User: The target is a response regulator receiver protein from Spirosoma.

Target sequence: METTRSLSIFILDDNPFCGTITEQHIRNLDYTDVDLFTDEETCLNQLGRRPDIIFLDYPSKSPDGLDIIRKIGRINPDIYIVVFTDQENREATVHSRKYGAFDYVVRGHDDLNKIHTVLKKIEEVMTLLELRPPGSTTLHRS

Starting nanobody, numbered sequentially along the chain: DVQLQESGGGLVQAGGSLRLSCAASGSTLPFYTMGWWRQAPGKEREFVARIRSDGSTNLADSVKGRFTISIDSAENTLALQMNRLKPEDTAVYYCFAVDLNPYWGQGTQVTVSS

Every structure and binding verdict here comes from a prediction rather than a measurement. What does Phe96Ile/Leu100Gly do in the binder's CDR3?

Model: This mutant is a better predicted binder and becomes the best design so far. Phe96 rests against target Leu129, whereas Ile96 meets Leu128. Gly100 gives up the leucine's contact with target Asp103 and only grazes Phe102, Lys121 and Val125. Binder Asp99 also loses its backbone hydrogen bond to target Arg97. Less bulk may suit CDR3, but neither change can take sole credit.

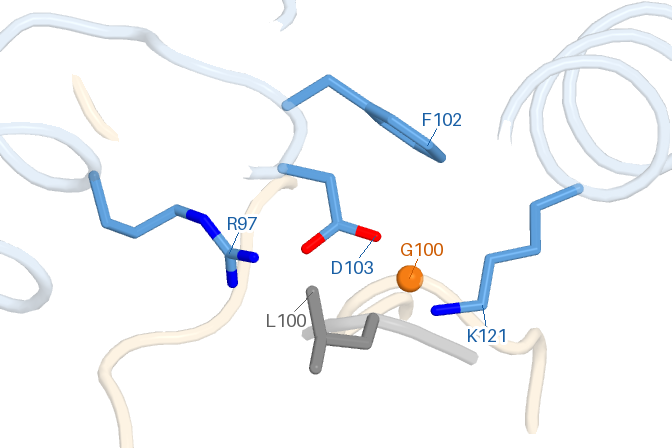
Leu100Gly near target Arg97, Phe102, Asp103 and Lys121, with the old side chain gray, the new residue orange and the target blue. These views use one predicted model apiece and draw its polar contacts as dashes; the text counts only contacts that most of the models share.

User: What about Tyr32Leu in CDR1?

Model: It is predicted to bind far worse, so the tyrosine stays. Its ring lies against target Tyr80, Arg97, Ala101 and Phe102, and with leucine the binder cannot be placed reliably. This partly aromatic patch probably needs a broad, flat side chain.

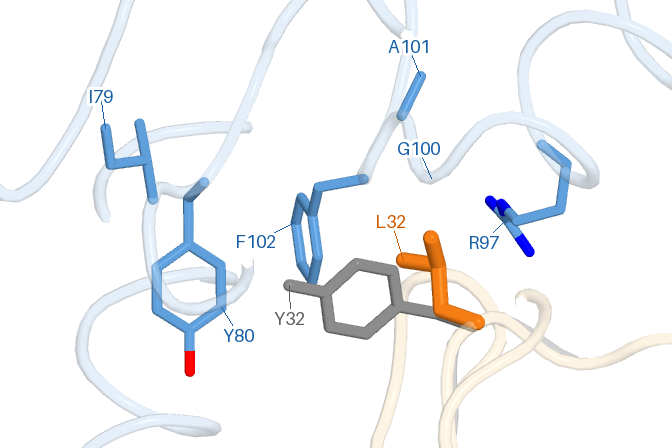
Tyr32Leu overlaid on the earlier pose, near target Tyr80, Arg97, Ala101 and Phe102.

User: And Thr33Ala, next door?

Model: The mutant is predicted to bind better, and the change is kept. Threonine only brushes target Leu129, while alanine settles against it. The binder shifts, bringing its Tyr32 and Phe47 onto Leu129 and moving Trp37 from there to Leu128, though its Arg52 leaves target Pro77. A smaller, nonpolar residue may let the binder close around Leu129.

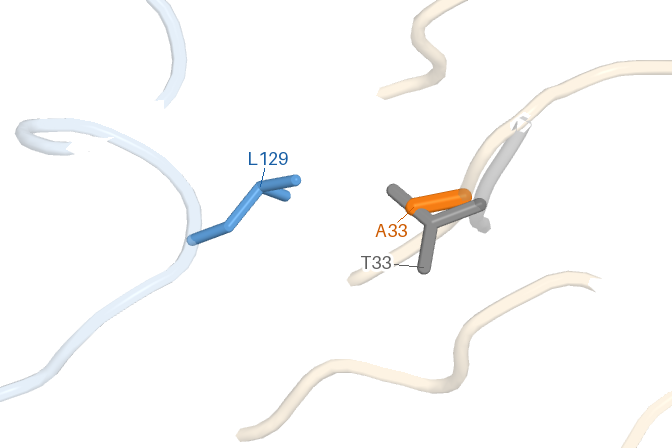
Thr33Ala beside target Leu129.

User: How does Ser53Asp in CDR2 fare?

Model: It is a far poorer predicted binder. Serine hydrogen-bonds to the backbone of target Arg97, but aspartate finds no lasting partner, plausibly because it cannot donate that bond. Binder Pro30 and Tyr32 also lose their hold on Arg97.

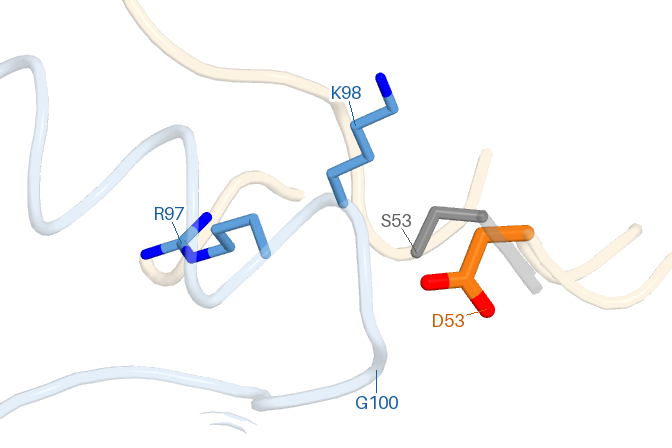
Ser53Asp near target Arg97, Lys98 and Gly100.

User: What happens with Ser53Arg/Gly100Ala?

Model: This pair is predicted to bind far worse. Arg53 loses the serine's hydrogen bond and merely skims the target's Gly100. Binder Ala100 gains packing against target Phe102 and Asp103, but the binder's Pro30 and Tyr32 again disengage from Arg97. The resemblance to Ser53Asp suggests that losing serine matters, although the alanine may contribute.

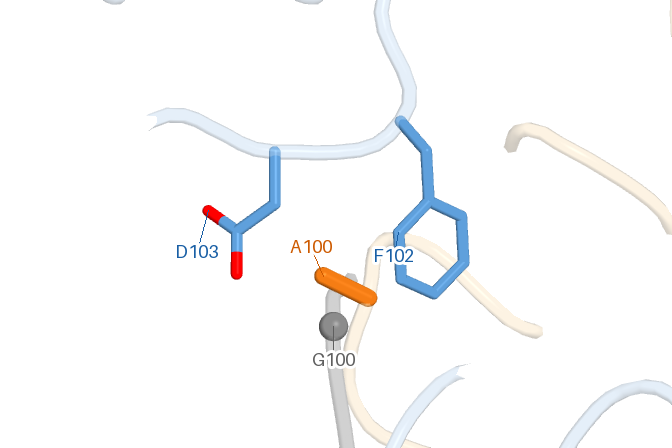
Gly100Ala beside target Phe102 and Asp103.

User: And Pro30Tyr in CDR1?

Model: That gives a poorer predicted binder. Proline touches target Val94 and Arg97, and its backbone hydrogen-bonds to Arg97. Tyrosine keeps Val94 and reaches Lys98, but loses Arg97, as does binder Tyr32. Proline's rigidity may hold the loop in a suitable shape.

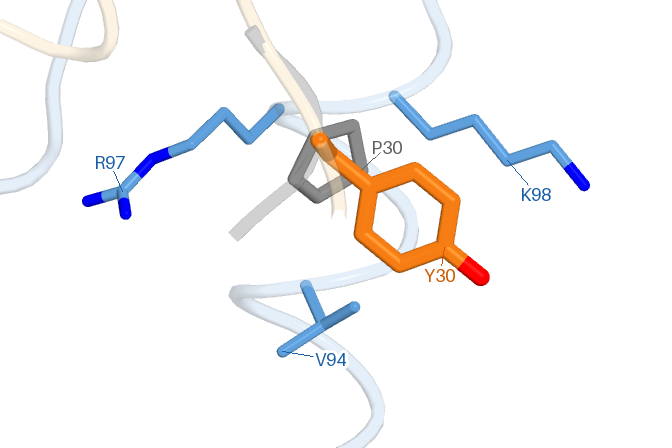
Pro30Tyr near target Val94, Arg97 and Lys98.

User: What does Tyr32Phe do?

Model: It is predicted to bind better and becomes the best design so far. The ring keeps the same target partners: Tyr80, Arg97, Ala101, Phe102 and Leu129. Elsewhere, binder Leu29 now meets target Arg90, and binder Arg52 gains a hydrogen bond to the backbone of target Ile79. Removing the hydroxyl may spare the cost of burying a polar group in a largely nonpolar site.

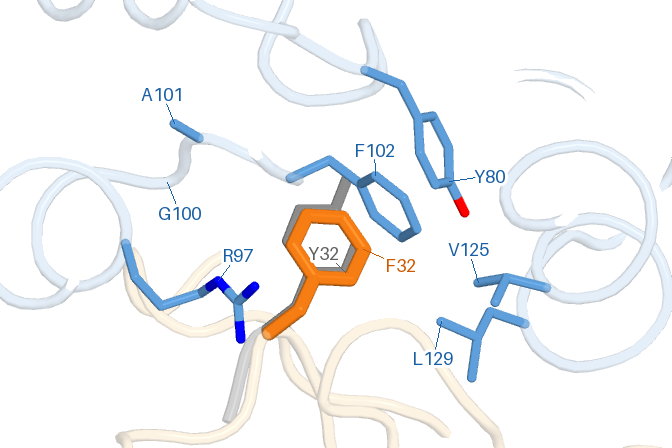
Tyr32Phe among target Tyr80, Arg97, Ala101, Phe102 and Leu129.

User: How about Leu29Gly, in the same loop?

Model: The result is a far poorer predicted binder. Leucine lies along target Arg90, while glycine makes no stable contact. The backbone hydrogen bonds from binder Thr28 to target Arg90 and from binder Pro30 to target Arg97 disappear too. Glycine probably loosens the loop as well as removing a packing surface.

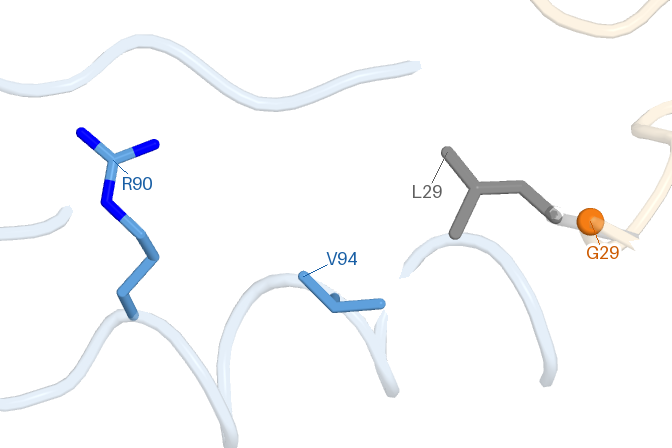
Leu29Gly near target Arg90 and Val94.

User: What comes of Phe32Leu/Arg52Tyr?

Model: This mutant is predicted to bind far worse. It replaces both the ring at position 32 and the CDR2 arginine that hydrogen-bonds to the target backbone at Pro77, Asp78, Ile79 and Gly100. No dependable pose emerges, so its contacts are unknown. Tyr32Leu behaves similarly, suggesting that the leucine alone could be enough.

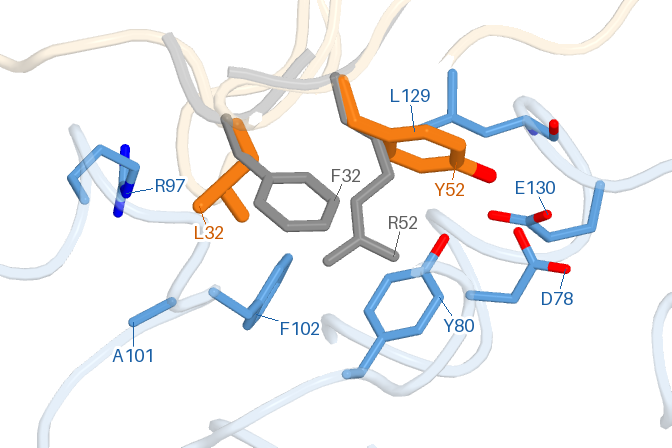
Phe32Leu/Arg52Tyr overlaid on the earlier pose, near target Asp78, Tyr80, Arg97, Phe102 and Leu129.

User: And Leu29Gly/Ile96Phe?

Model: Together they make a far poorer predicted binder. The restored Phe96 touches target Leu129 as well as Leu128, but Gly29 leaves target Arg90 and scarcely reaches Val94. The same CDR1 backbone hydrogen bonds vanish as with Leu29Gly alone, so glycine is the likely cause.

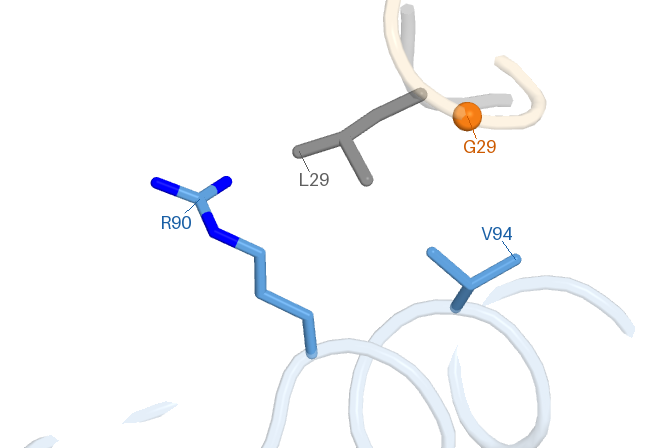
Leu29Gly in the double mutant, with target Arg90 and Val94.

User: What about Arg52Trp?

Model: It is predicted to bind far worse. Tryptophan trades arginine's hydrogen bonds to the target backbone for contact with target Leu129 and Leu131, while binder Phe32 and Phe47 lose Leu129. The bulky ring seems to compete with its neighbors, and it cannot reproduce arginine's spread of hydrogen bond donors.

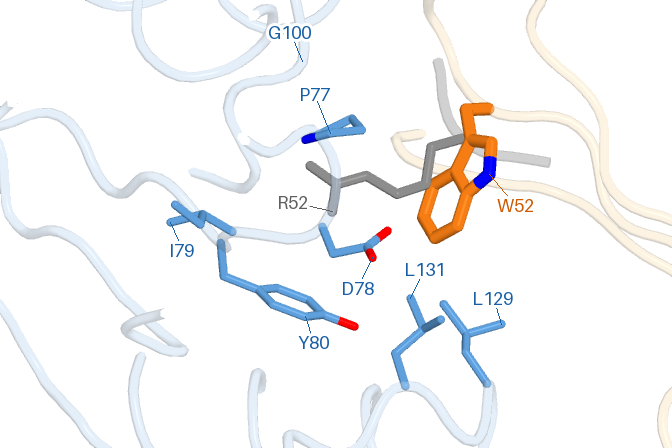
Arg52Trp with target Pro77, Asp78, Ile79, Gly100, Leu129 and Leu131.

User: How does Leu59Phe in CDR2 compare?

Model: Predicted binding is about the same, and the leucine stays. Either side chain only grazes target Leu131, so this position appears too peripheral for a ring to matter.

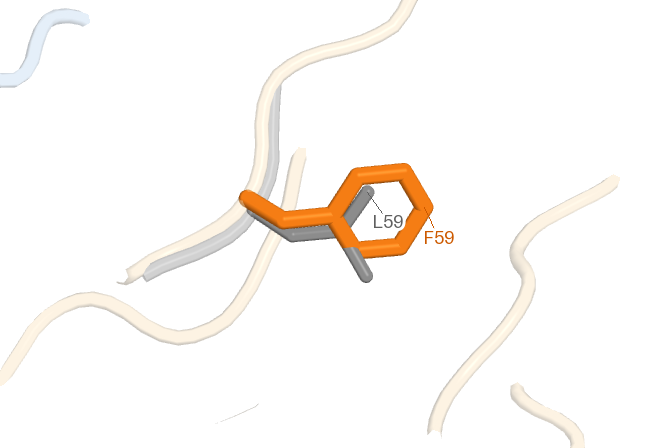
Leu59Phe, with no target residue close enough to be drawn.

User: And Phe32Tyr/Leu59Phe?

Model: This is a poorer predicted binder than the best design so far. Both positions keep their partners, but binder Leu29 leaves target Arg90, binder Arg50 loses its salt bridge to target Glu130, and binder Arg52 loses its bond to target Ile79. Since Leu59Phe alone makes little difference, the returning hydroxyl is probably responsible.

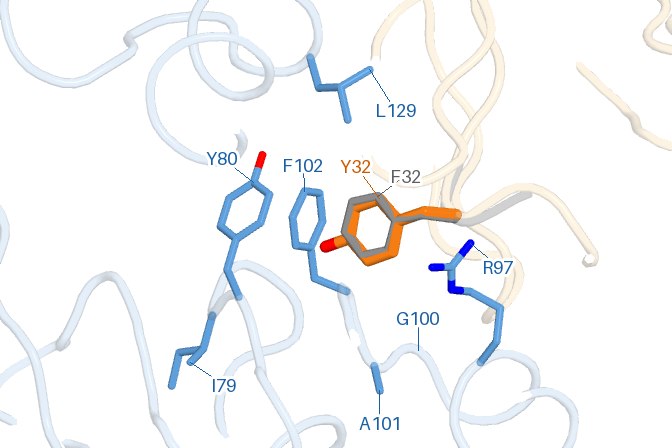
Phe32Tyr among target Ile79, Tyr80, Arg97, Phe102 and Leu129.

User: What does Pro30Phe/Phe31Leu do in CDR1?

Model: The pair is predicted to bind far worse. Phe30 touches target Val94 and Arg97 but lacks proline's backbone hydrogen bond, and Leu31 loses the faint contact Phe31 has with Arg97. Binder Thr28 and Leu29 also let go of target Arg90. As with Pro30Tyr, the loop may be distorted, though the two changes cannot be separated here.

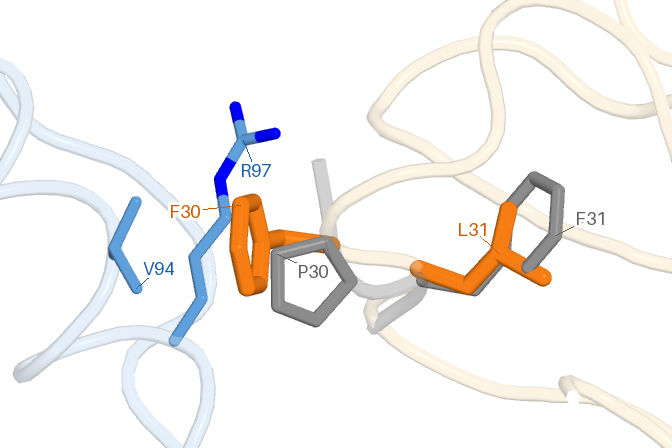
Pro30Phe/Phe31Leu near target Val94 and Arg97.

User: How about Arg50Met in CDR2?

Model: It is a far poorer predicted binder. Arginine forms salt bridges with target Asp78 and Glu130 while leaning on Leu129. Methionine is also long but carries no charge, and the mutant has no trustworthy pose. The positive charge probably helps anchor the binder between those acidic residues.

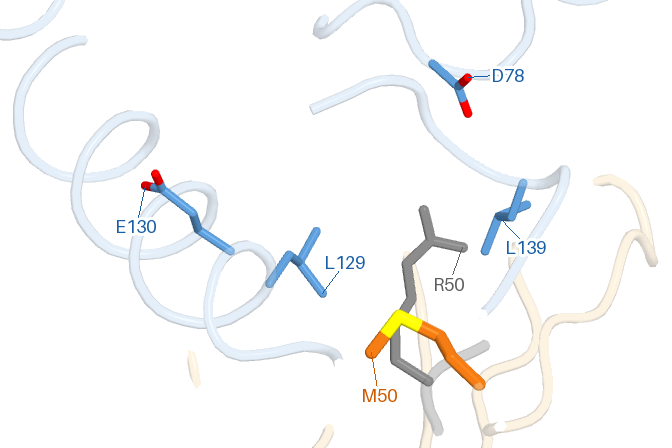
Arg50Met near target Asp78, Leu129, Glu130 and Leu139.

User: Which design comes out best overall?

Model: The one carrying Tyr32Phe/Thr33Ala/Phe96Ile/Leu100Gly. It is predicted to bind far better than the starting nanobody, and its interface is modelled with confidence.

Final sequence: DVQLQESGGGLVQAGGSLRLSCAASGSTLPFFAMGWWRQAPGKEREFVARIRSDGSTNLADSVKGRFTISIDSAENTLALQMNRLKPEDTAVYYCIAVDGNPYWGQGTQVTVSS

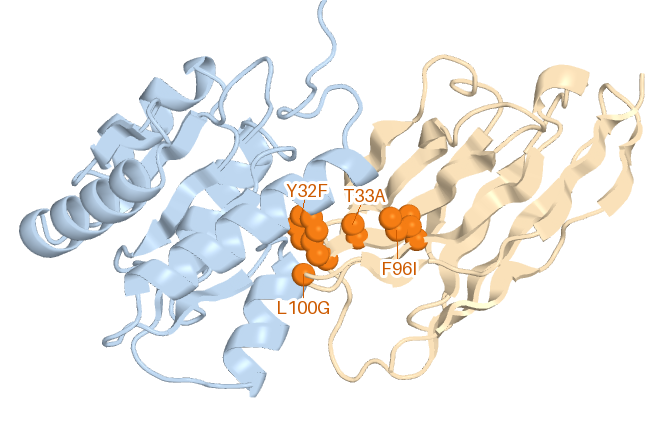
The whole final complex, with the target pale blue, the binder pale orange and the side chains that differ from the start as orange spheres.

User: What does this target want from a binder?

Model: The predictions favor a snug nonpolar center with specific polar contacts around it. Binder position 32 needs an aromatic ring against target Tyr80, Arg97, Ala101, Phe102 and Leu129, with phenylalanine preferred to tyrosine. Small alanine at 33 appears to help binder Trp37 and Phe47 gather around target Leu128 and Leu129. In CDR3, Ile96 and Gly100 are favored as a pair.

CDR2 supplies polar anchors: Arg50 for the target's Asp78 and Glu130, and Arg52 and Ser53 for hydrogen bonds to its backbone. In CDR1, Leu29 and Pro30 seem to keep the loop positioned against target Arg90, Val94 and Arg97.

The predictions argue against leucine at binder position 32, glycine at 29, aromatic rings at 30 or 52, aspartate or arginine at 53, and removing the charge at 50. Extra bulk at peripheral position 59 brings no predicted gain.